# Tuning an antibody Fv against a Clostridium phage-related transcriptional factor

The target is a putative phage-related transcriptional factor from Clostridium, possibly just one domain of it.

Target sequence: MIKIYISDLLGKYKKNQAWLAQETGIRPASISNFYYEKVKRIELDQLEAIYKAFKQLDKNIKFTDIINIVDNEEKAKD

Starting Fv, numbered sequentially along each chain: VH: QVQLVQSGAEVKKPGASVKVSCKAFGYTSNDSSVHWVRQAPGQGLEWVGWILPGSPETRYAQKFQGRVTMTRDTSISTAYMELSRLRSDDTAVYYCARNSSEIWPGFASWGQGTMVTVSS VL: DIQMTQSPSSVSASVGDRVTIACQASQYNSRYFNWYQQRPGKAPQLLIYAASGLESGVPSRFSGSGSGTDFTLTINSLQPEDFATYYCQQYYLGHYTFGGGTKLEIK

Predicted starting complex, target first:
Amino acid sequence: MIKIYISDLLGKYKKNQAWLAQETGIRPASISNFYYEKVKRIELDQLEAIYKAFKQLDKNIKFTDIINIVDNEEKAKD
Amino acid sequence: QVQLVQSGAEVKKPGASVKVSCKAFGYTSNDSSVHWVRQAPGQGLEWVGWILPGSPETRYAQKFQGRVTMTRDTSISTAYMELSRLRSDDTAVYYCARNSSEIWPGFASWGQGTMVTVSS
Amino acid sequence: DIQMTQSPSSVSASVGDRVTIACQASQYNSRYFNWYQQRPGKAPQLLIYAASGLESGVPSRFSGSGSGTDFTLTINSLQPEDFATYYCQQYYLGHYTFGGGTKLEIK
């Protein structure tokens, strides 16, 4: 399944949804939907903006730290 | 939709501080940052900084770092900008502005401006 | 270090003319680029967002284009109310930068 890690990254870097909305220019409602994993679509330019925002905090960030496919055996992070 | 009303004009001496307020009226379930922009007489627009909604997190333009403080009191829908150690070249109209959810990060709503005059 | 070069700094034109104003950013930007109009003694007003999006209530004679580092505002068939100062603005990684402005004057 596809897993979105935006909530984990915000926690890791001690940032909140408002910071991400401001930094990316993405509407707060969309950021909230990404945070709670309530989306079936993300636009490519949104993904790029999110990646660039976290890249400024950590030069080693990978795209798969933001969104990835996980095997059912591993399950989502718990 | 949202209307921003700023505090009145101020006259200050060099070395003093000024605190400008910006109160929001109308629909204000506001999820956008408050921005401050200044304009010296006959000059262009200069971004000063922003403060996040629901958080004390701020970002300031480098030239104002260490002299500006932005705060919010969400109970009265009011944002503040305080500029310290005033100089004559801080004389300007100071505007507050907000994004809208449709045109983020463009500044869709602007206050009327507050003239701050710094003179000896 | 984001710099914005806006040109021309002023332009004289007649009602009915077509005017193009340019901005060049020192930093690549995919679409966080805005245009504002400021009439004398008034606060700025948003005209164009995200390089080409027209703000509500803005006449269709205004258009924006460009990407990356090169952006333009075009005003077709100037009207008397269009004589004002225009500013571009870039947002990049938490910072906003305005262009120096273009004063559009009646010829």

All the structures and outcomes here are computed predictions; none was measured in an experiment.

## CDR-H2 and the light-chain loops

The first variant combines heavy-chain P53Y and R59F in CDR-H2 with light-chain L93K in CDR-L3, and the modelled interaction gets weaker. Originally, heavy-chain Pro53 rests on target Ala18, heavy-chain Arg59 forms a salt bridge with target Glu23, and light-chain Leu93 grazes target Glu23, Lys52 and Gln56. Phenylalanine cannot keep that salt bridge, and the new lysine might repel Lys52, but the variant cannot be placed reliably enough to check. The starting design remains the template, the best design so far and the basis for the next changes.

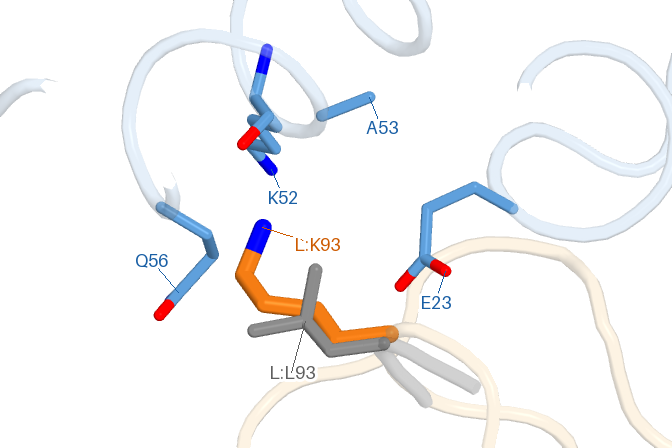
Light-chain L93K laid onto the template's pose, with the old side chain gray, the new one orange, and target Glu23, Lys52, Ala53 and Gln56 blue. Here and below, any dashes link polar atoms that lie close in one sampled model; only those that persist from model to model count as bonds in the text.

Pairing heavy-chain E57D in CDR-H2 with light-chain S30R in CDR-L1 makes the modelled interaction stronger. The shorter Asp57 keeps the salt bridge to target Lys15 and now lies against target Trp19. Arg30 reaches target Asp45, where serine had no lasting contact. Elsewhere, light-chain Tyr91 gains a hydrogen bond to the backbone of target Gly25, and heavy-chain Pro53 leaves target Ala18. Both new residues complement the charge they face, so either could be responsible. Both enter the template.

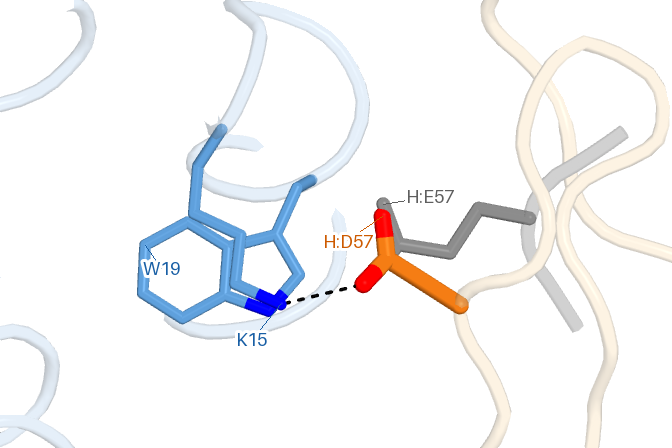
Heavy-chain E57D beside target Lys15 and Trp19.

With heavy-chain L52G and R59L, both in CDR-H2, the modelled interaction becomes far weaker, and the template stays. No dependable pose emerges, but the template suggests what is missing. Leu52 covers target Ala18, Trp19 and Gln22, which glycine has no side chain to do, and leucine at 59 offers no charge to target Glu23.

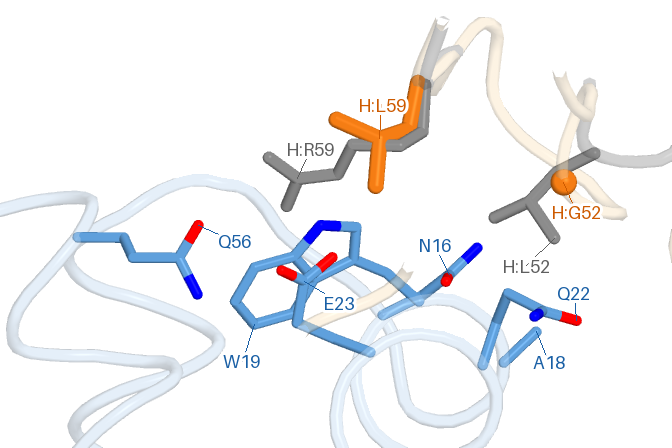
Heavy-chain L52G and R59L laid onto the template's pose, near target Ala18, Trp19, Gln22 and Glu23.

## The loops around target Gln22

Heavy-chain L52Y in CDR-H2 and W104F in CDR-H3 together weaken the modelled interaction greatly, and neither is kept. In the template, Trp104 lies along target Ala21, Gln22 and Gly25 through Pro28, hydrogen bonding to the backbone of Ala21, Gly25 and Ile26. Phenylalanine is smaller and lacks the indole NH, while tyrosine may be too bulky for the Leu52 site. These are inferences, since the variant has no trustworthy pose.

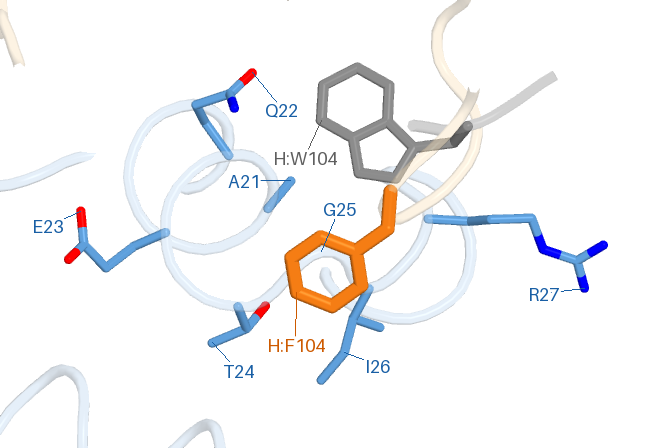
Heavy-chain W104F laid onto the template's pose, along target Ala21 through Arg27.

Heavy-chain P105H, alone in CDR-H3, gives a weaker modelled interaction and is set aside. Neither proline nor histidine holds a target contact here, but the neighbours shift. Heavy-chain Trp104 loses its packing against target Ala21 and Gln22 and its bond to the Ala21 backbone, while heavy-chain Ile103 moves onto those residues. Removing the rigid proline may let the loop settle into a less useful shape.

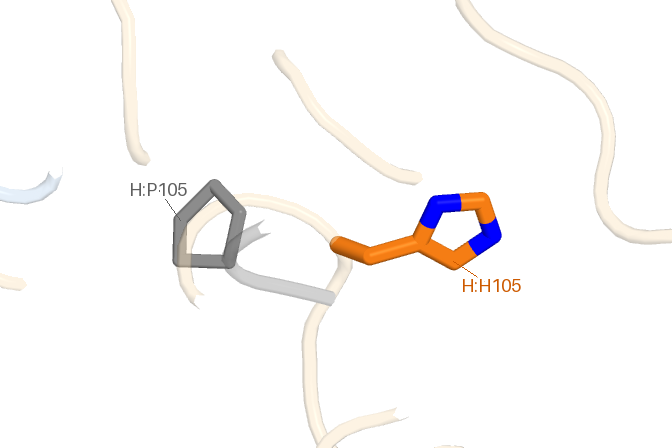
Heavy-chain P105H, with no target residue near enough to draw.

Light-chain Y96R in CDR-L3 strengthens the modelled interaction and joins the template. Arginine hydrogen bonds to target Gln22, as tyrosine did. Around it, heavy-chain His35 gains a bond to Gln22, light-chain Tyr32 gains one to target Asp45, and light-chain Arg30 reaches target Glu43, although heavy-chain Trp104 gives up its bonds to the target backbone. As this is a single change, it earns the credit. A long, flexible donor may satisfy the glutamine's amide while letting the other loops seat differently.

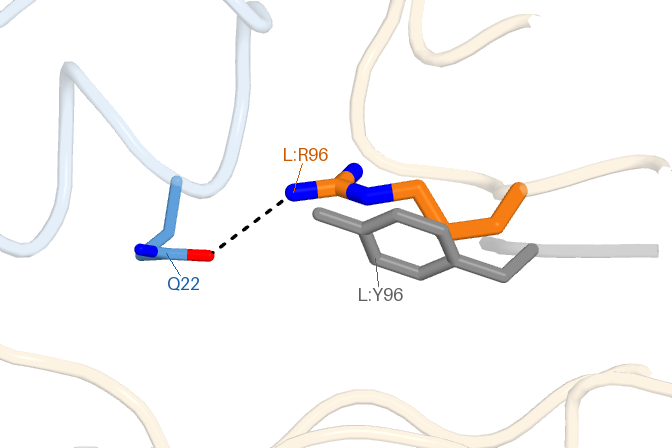
Light-chain Y96R beside target Gln22.

## CDR-L1 and the acidic patch

Light-chain R30K leaves the modelled interaction about the same. Arg30 lies against target Glu43 and Asp45 and forms a salt bridge with Asp45, whereas lysine forms salt bridges with both. Either positive side chain seems to suit this patch, and the template keeps arginine.

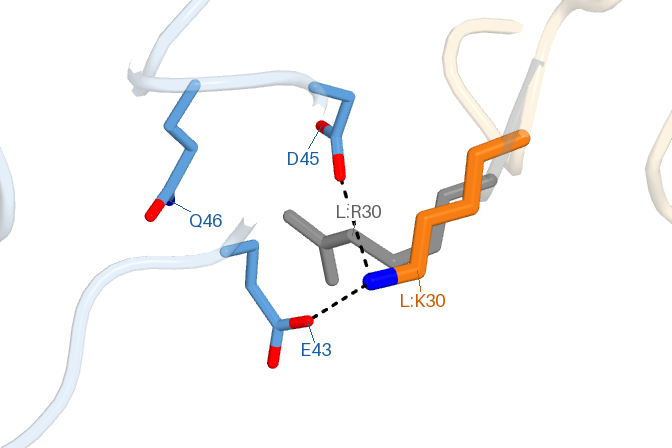
Light-chain R30K with target Glu43, Asp45 and Gln46.

One position along, light-chain R31K makes no real difference to the modelled interaction and is not adopted. Arg31 paired with target Asp45 in the starting design, but it has no lasting contact in the current template, and neither does lysine. That probably explains why a swap that preserves charge matters so little.

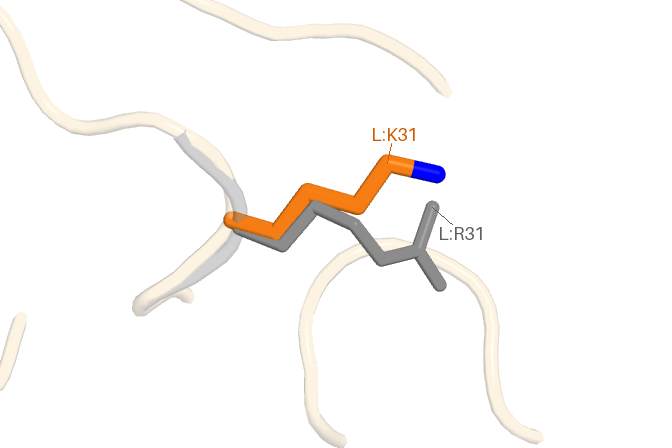
Light-chain R31K, with no target residue within drawing range.

When heavy-chain L52I in CDR-H2 accompanies light-chain R30S, the modelled interaction holds roughly level, so the template stands. Ile52 keeps leucine's contacts with target Ala18 and Trp19 and adds Gln22. Heavy-chain Pro53 gains contacts with target Asn16 and Ala18, and heavy-chain Asn99 bonds to Gln22. On the other side, Ser30 loses touch with the acidic patch, and light-chain Tyr32 loses its bond to target Asp45. The gains may offset the losses, or both changes may simply be mild.

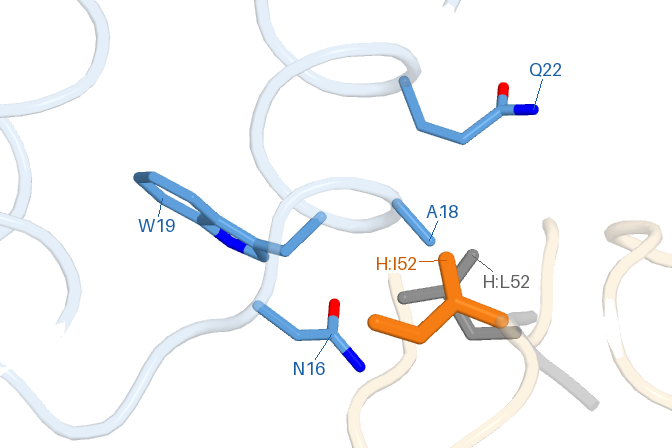
Heavy-chain L52I among target Asn16, Ala18, Trp19 and Gln22.

## The Gln22–Glu23 site and its flanks

After heavy-chain N99S in CDR-H3, the modelled interaction is essentially unchanged, and the template keeps Asn99. Asparagine only brushes target Gln22, and the shorter serine makes no lasting contact. A hydrogen bond from light-chain Tyr92 to target Glu48 also disappears, apparently at little cost.

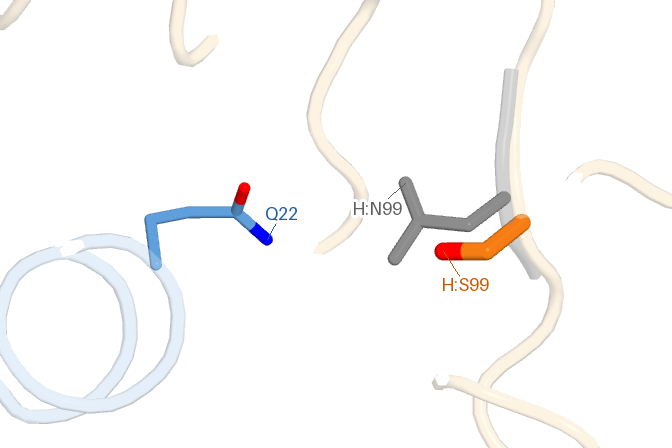
Heavy-chain N99S near target Gln22.

The next variant carries heavy-chain S33Y in CDR-H1, heavy-chain W104S and light-chain G94N in CDR-L3, and its modelled interaction is far weaker. It has no reliable pose and is dropped. In the template, little Ser33 hydrogen bonds to target Gln22, Trp104 covers target Ala21, Gln22 and Ile26 through Pro28, and Gly94 bonds backbone to backbone with target Glu23. Crowding at 33 and lost aromatic surface at 104 are plausible causes, though the three changes cannot be separated.

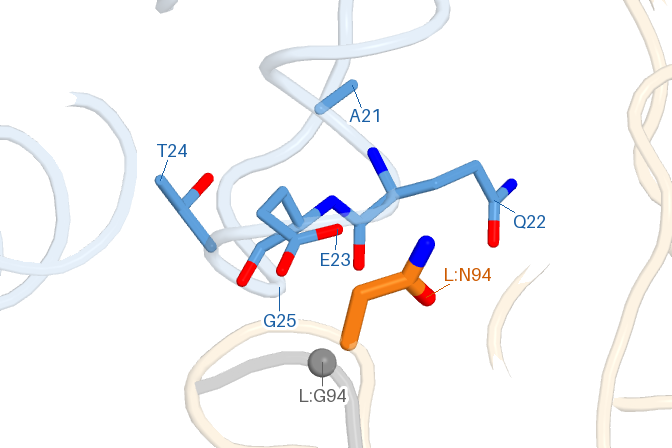
Light-chain G94N laid onto the template's pose, near target Ala21 through Gly25.

Combining heavy-chain D57R with light-chain R30S and Y92T sharply weakens the modelled interaction, leaving the template as it is. The variant cannot be placed with confidence, so only the old contacts offer clues. Arg57 would put a positive charge where aspartate pairs with target Lys15. In CDR-L3, threonine probably cannot match Tyr92, which reaches target Asp45, Glu48 and Ala49. R30S removes a salt bridge to Asp45, but its earlier tolerance alongside heavy-chain L52I makes it a less likely cause.

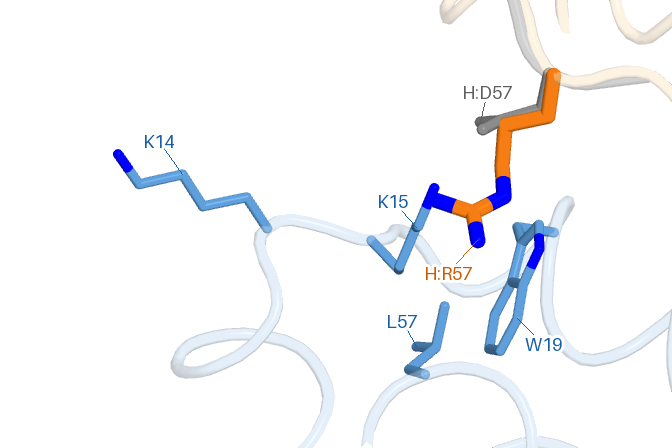
Heavy-chain D57R laid onto the template's pose, near target Lys14, Lys15, Trp19 and Leu57.

With light-chain Y32S in CDR-L1 and G94Y in CDR-L3, the modelled interaction gets weaker, and neither change is carried forward. Tyr32 sits against target Gly25 and Asp45 and hydrogen bonds to Asp45, whereas serine only skims Gly25. Light-chain Tyr92 also loses Asp45, and light-chain Arg30 loses target Glu43. Tyr94 keeps the backbone bond to target Glu23 and adds packing there, while heavy-chain Trp104 and light-chain Arg96 gain bonds to the target backbone. The losses cluster around Asp45, which points to Y32S without proving it.

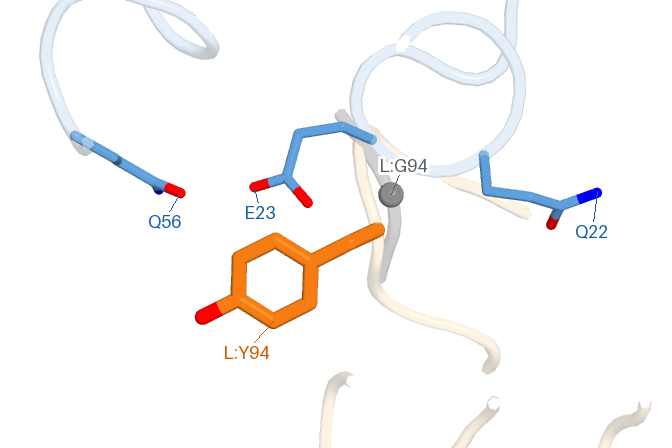
Light-chain G94Y with target Gln22, Glu23 and Gln56.

Heavy-chain S33Y and D57N, together with light-chain Y91I in CDR-L3, make the modelled interaction much weaker and are discarded. No convincing pose results. Tyrosine may crowd target Gln22 where serine bonded to it, neutral Asn57 cannot form the salt bridge to target Lys15, and isoleucine replaces a flat ring lying on target Gly25. Both variants containing S33Y fare badly, but neither tests it alone.

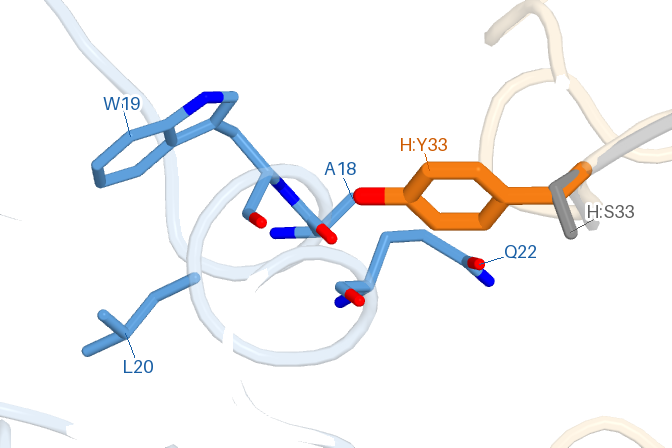
Heavy-chain S33Y laid onto the template's pose, near target Ala18, Trp19, Leu20 and Gln22.

## CDR-H3 and the target's Gly25 loop

Heavy-chain N99Q, I103S and P105H, all in CDR-H3, yield a stronger modelled interaction, and all three enter the template. Gln99 only brushes target Gln22, as asparagine did, and position 103 still has no lasting contact. His105, unlike proline, lies against target Ala21, Gln22 and Gly25 and hydrogen bonds to the backbone of Gly25 and Ile26. Light-chain Tyr92 loses its bond to target Glu48.

Recall that P105H alone made no such contacts and weakened the modelled interaction. The changes at 99 and 103, or the light-chain Arg96 acquired since, may let the histidine turn toward the target.

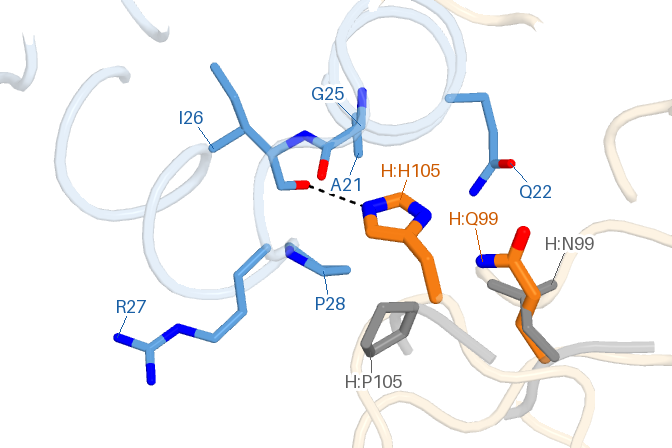
Heavy-chain P105H and N99Q with target Ala21, Gln22 and Gly25 through Pro28.

Heavy-chain Q99S and H105T plus light-chain G94Y leave the modelled interaction about where it was, so the template is retained. Ser99 loses the faint contact with target Gln22, and Thr105 merely grazes target Gly25, without histidine's hydrogen bonds. Heavy-chain Trp50 leaves target Glu23, and heavy-chain Arg59 loses its bond to target Gln56. Tyr94 keeps the backbone bond to Glu23 and adds packing, which may compensate, but the contacts do not fully explain the even result.

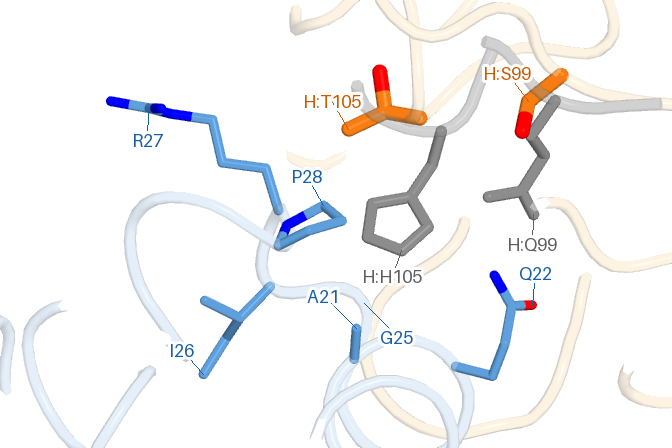
Heavy-chain H105T and Q99S with target Ala21, Gln22 and Gly25 through Pro28.

## The whole interface

The best design carries heavy-chain E57D, N99Q, I103S and P105H with light-chain S30R and Y96R. Its modelled interaction is far stronger than that of the starting design, and the interface is predicted with moderate confidence.

Final sequence: VH: QVQLVQSGAEVKKPGASVKVSCKAFGYTSNDSSVHWVRQAPGQGLEWVGWILPGSPDTRYAQKFQGRVTMTRDTSISTAYMELSRLRSDDTAVYYCARQSSESWHGFASWGQGTMVTVSS VL: DIQMTQSPSSVSASVGDRVTIACQASQYNRRYFNWYQQRPGKAPQLLIYAASGLESGVPSRFSGSGSGTDFTLTINSLQPEDFATYYCQQYYLGHRTFGGGTKLEIK

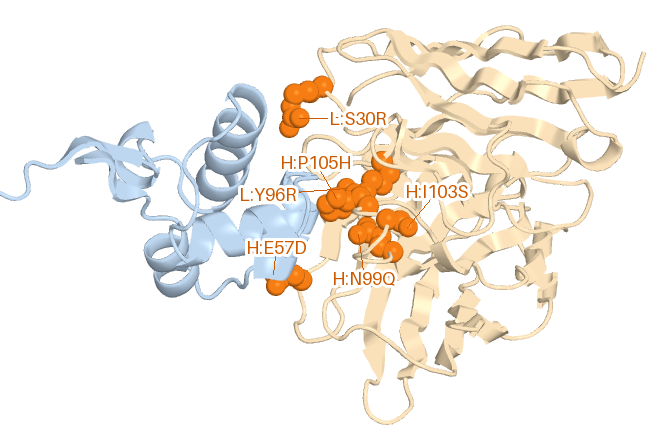
The final complex, with the target pale blue, the binder pale orange and the side chains that differ from the start as orange spheres.

The predictions favor a binder that surrounds target Gln22 with hydrogen bonding partners and nonpolar surface. That means arginine at light-chain 96, the only improvement isolated by a single change, along with a small serine at heavy-chain 33, tryptophan at heavy-chain 50, and leucine or isoleucine at heavy-chain 52. On the flanks they favor complementary charges: heavy-chain Asp57 for target Lys15 and heavy-chain Arg59 for target Glu23. Arginine or lysine at light-chain 30 suits target Glu43 and Asp45, though it appears more dispensable.

Around the target's Gly25 loop and Asp45, the preferred side chains are rings that can also hydrogen bond: light-chain Tyr32, Tyr91 and Tyr92, heavy-chain Trp104 and, in the appropriate context, heavy-chain His105. Light-chain 93 and 94 bond to target Thr24 and Glu23 through the backbone, and 94 does so as either glycine or tyrosine.

The predictions disfavor shrinking light-chain Tyr32, Tyr91 or Tyr92 or heavy-chain Trp104, removing or reversing the charges at heavy-chain 57 and 59, adding bulk at heavy-chain 33, and putting glycine or tyrosine at heavy-chain 52. Those cautions all come from combined changes, so treat each as a likely risk whose individual cost is unknown.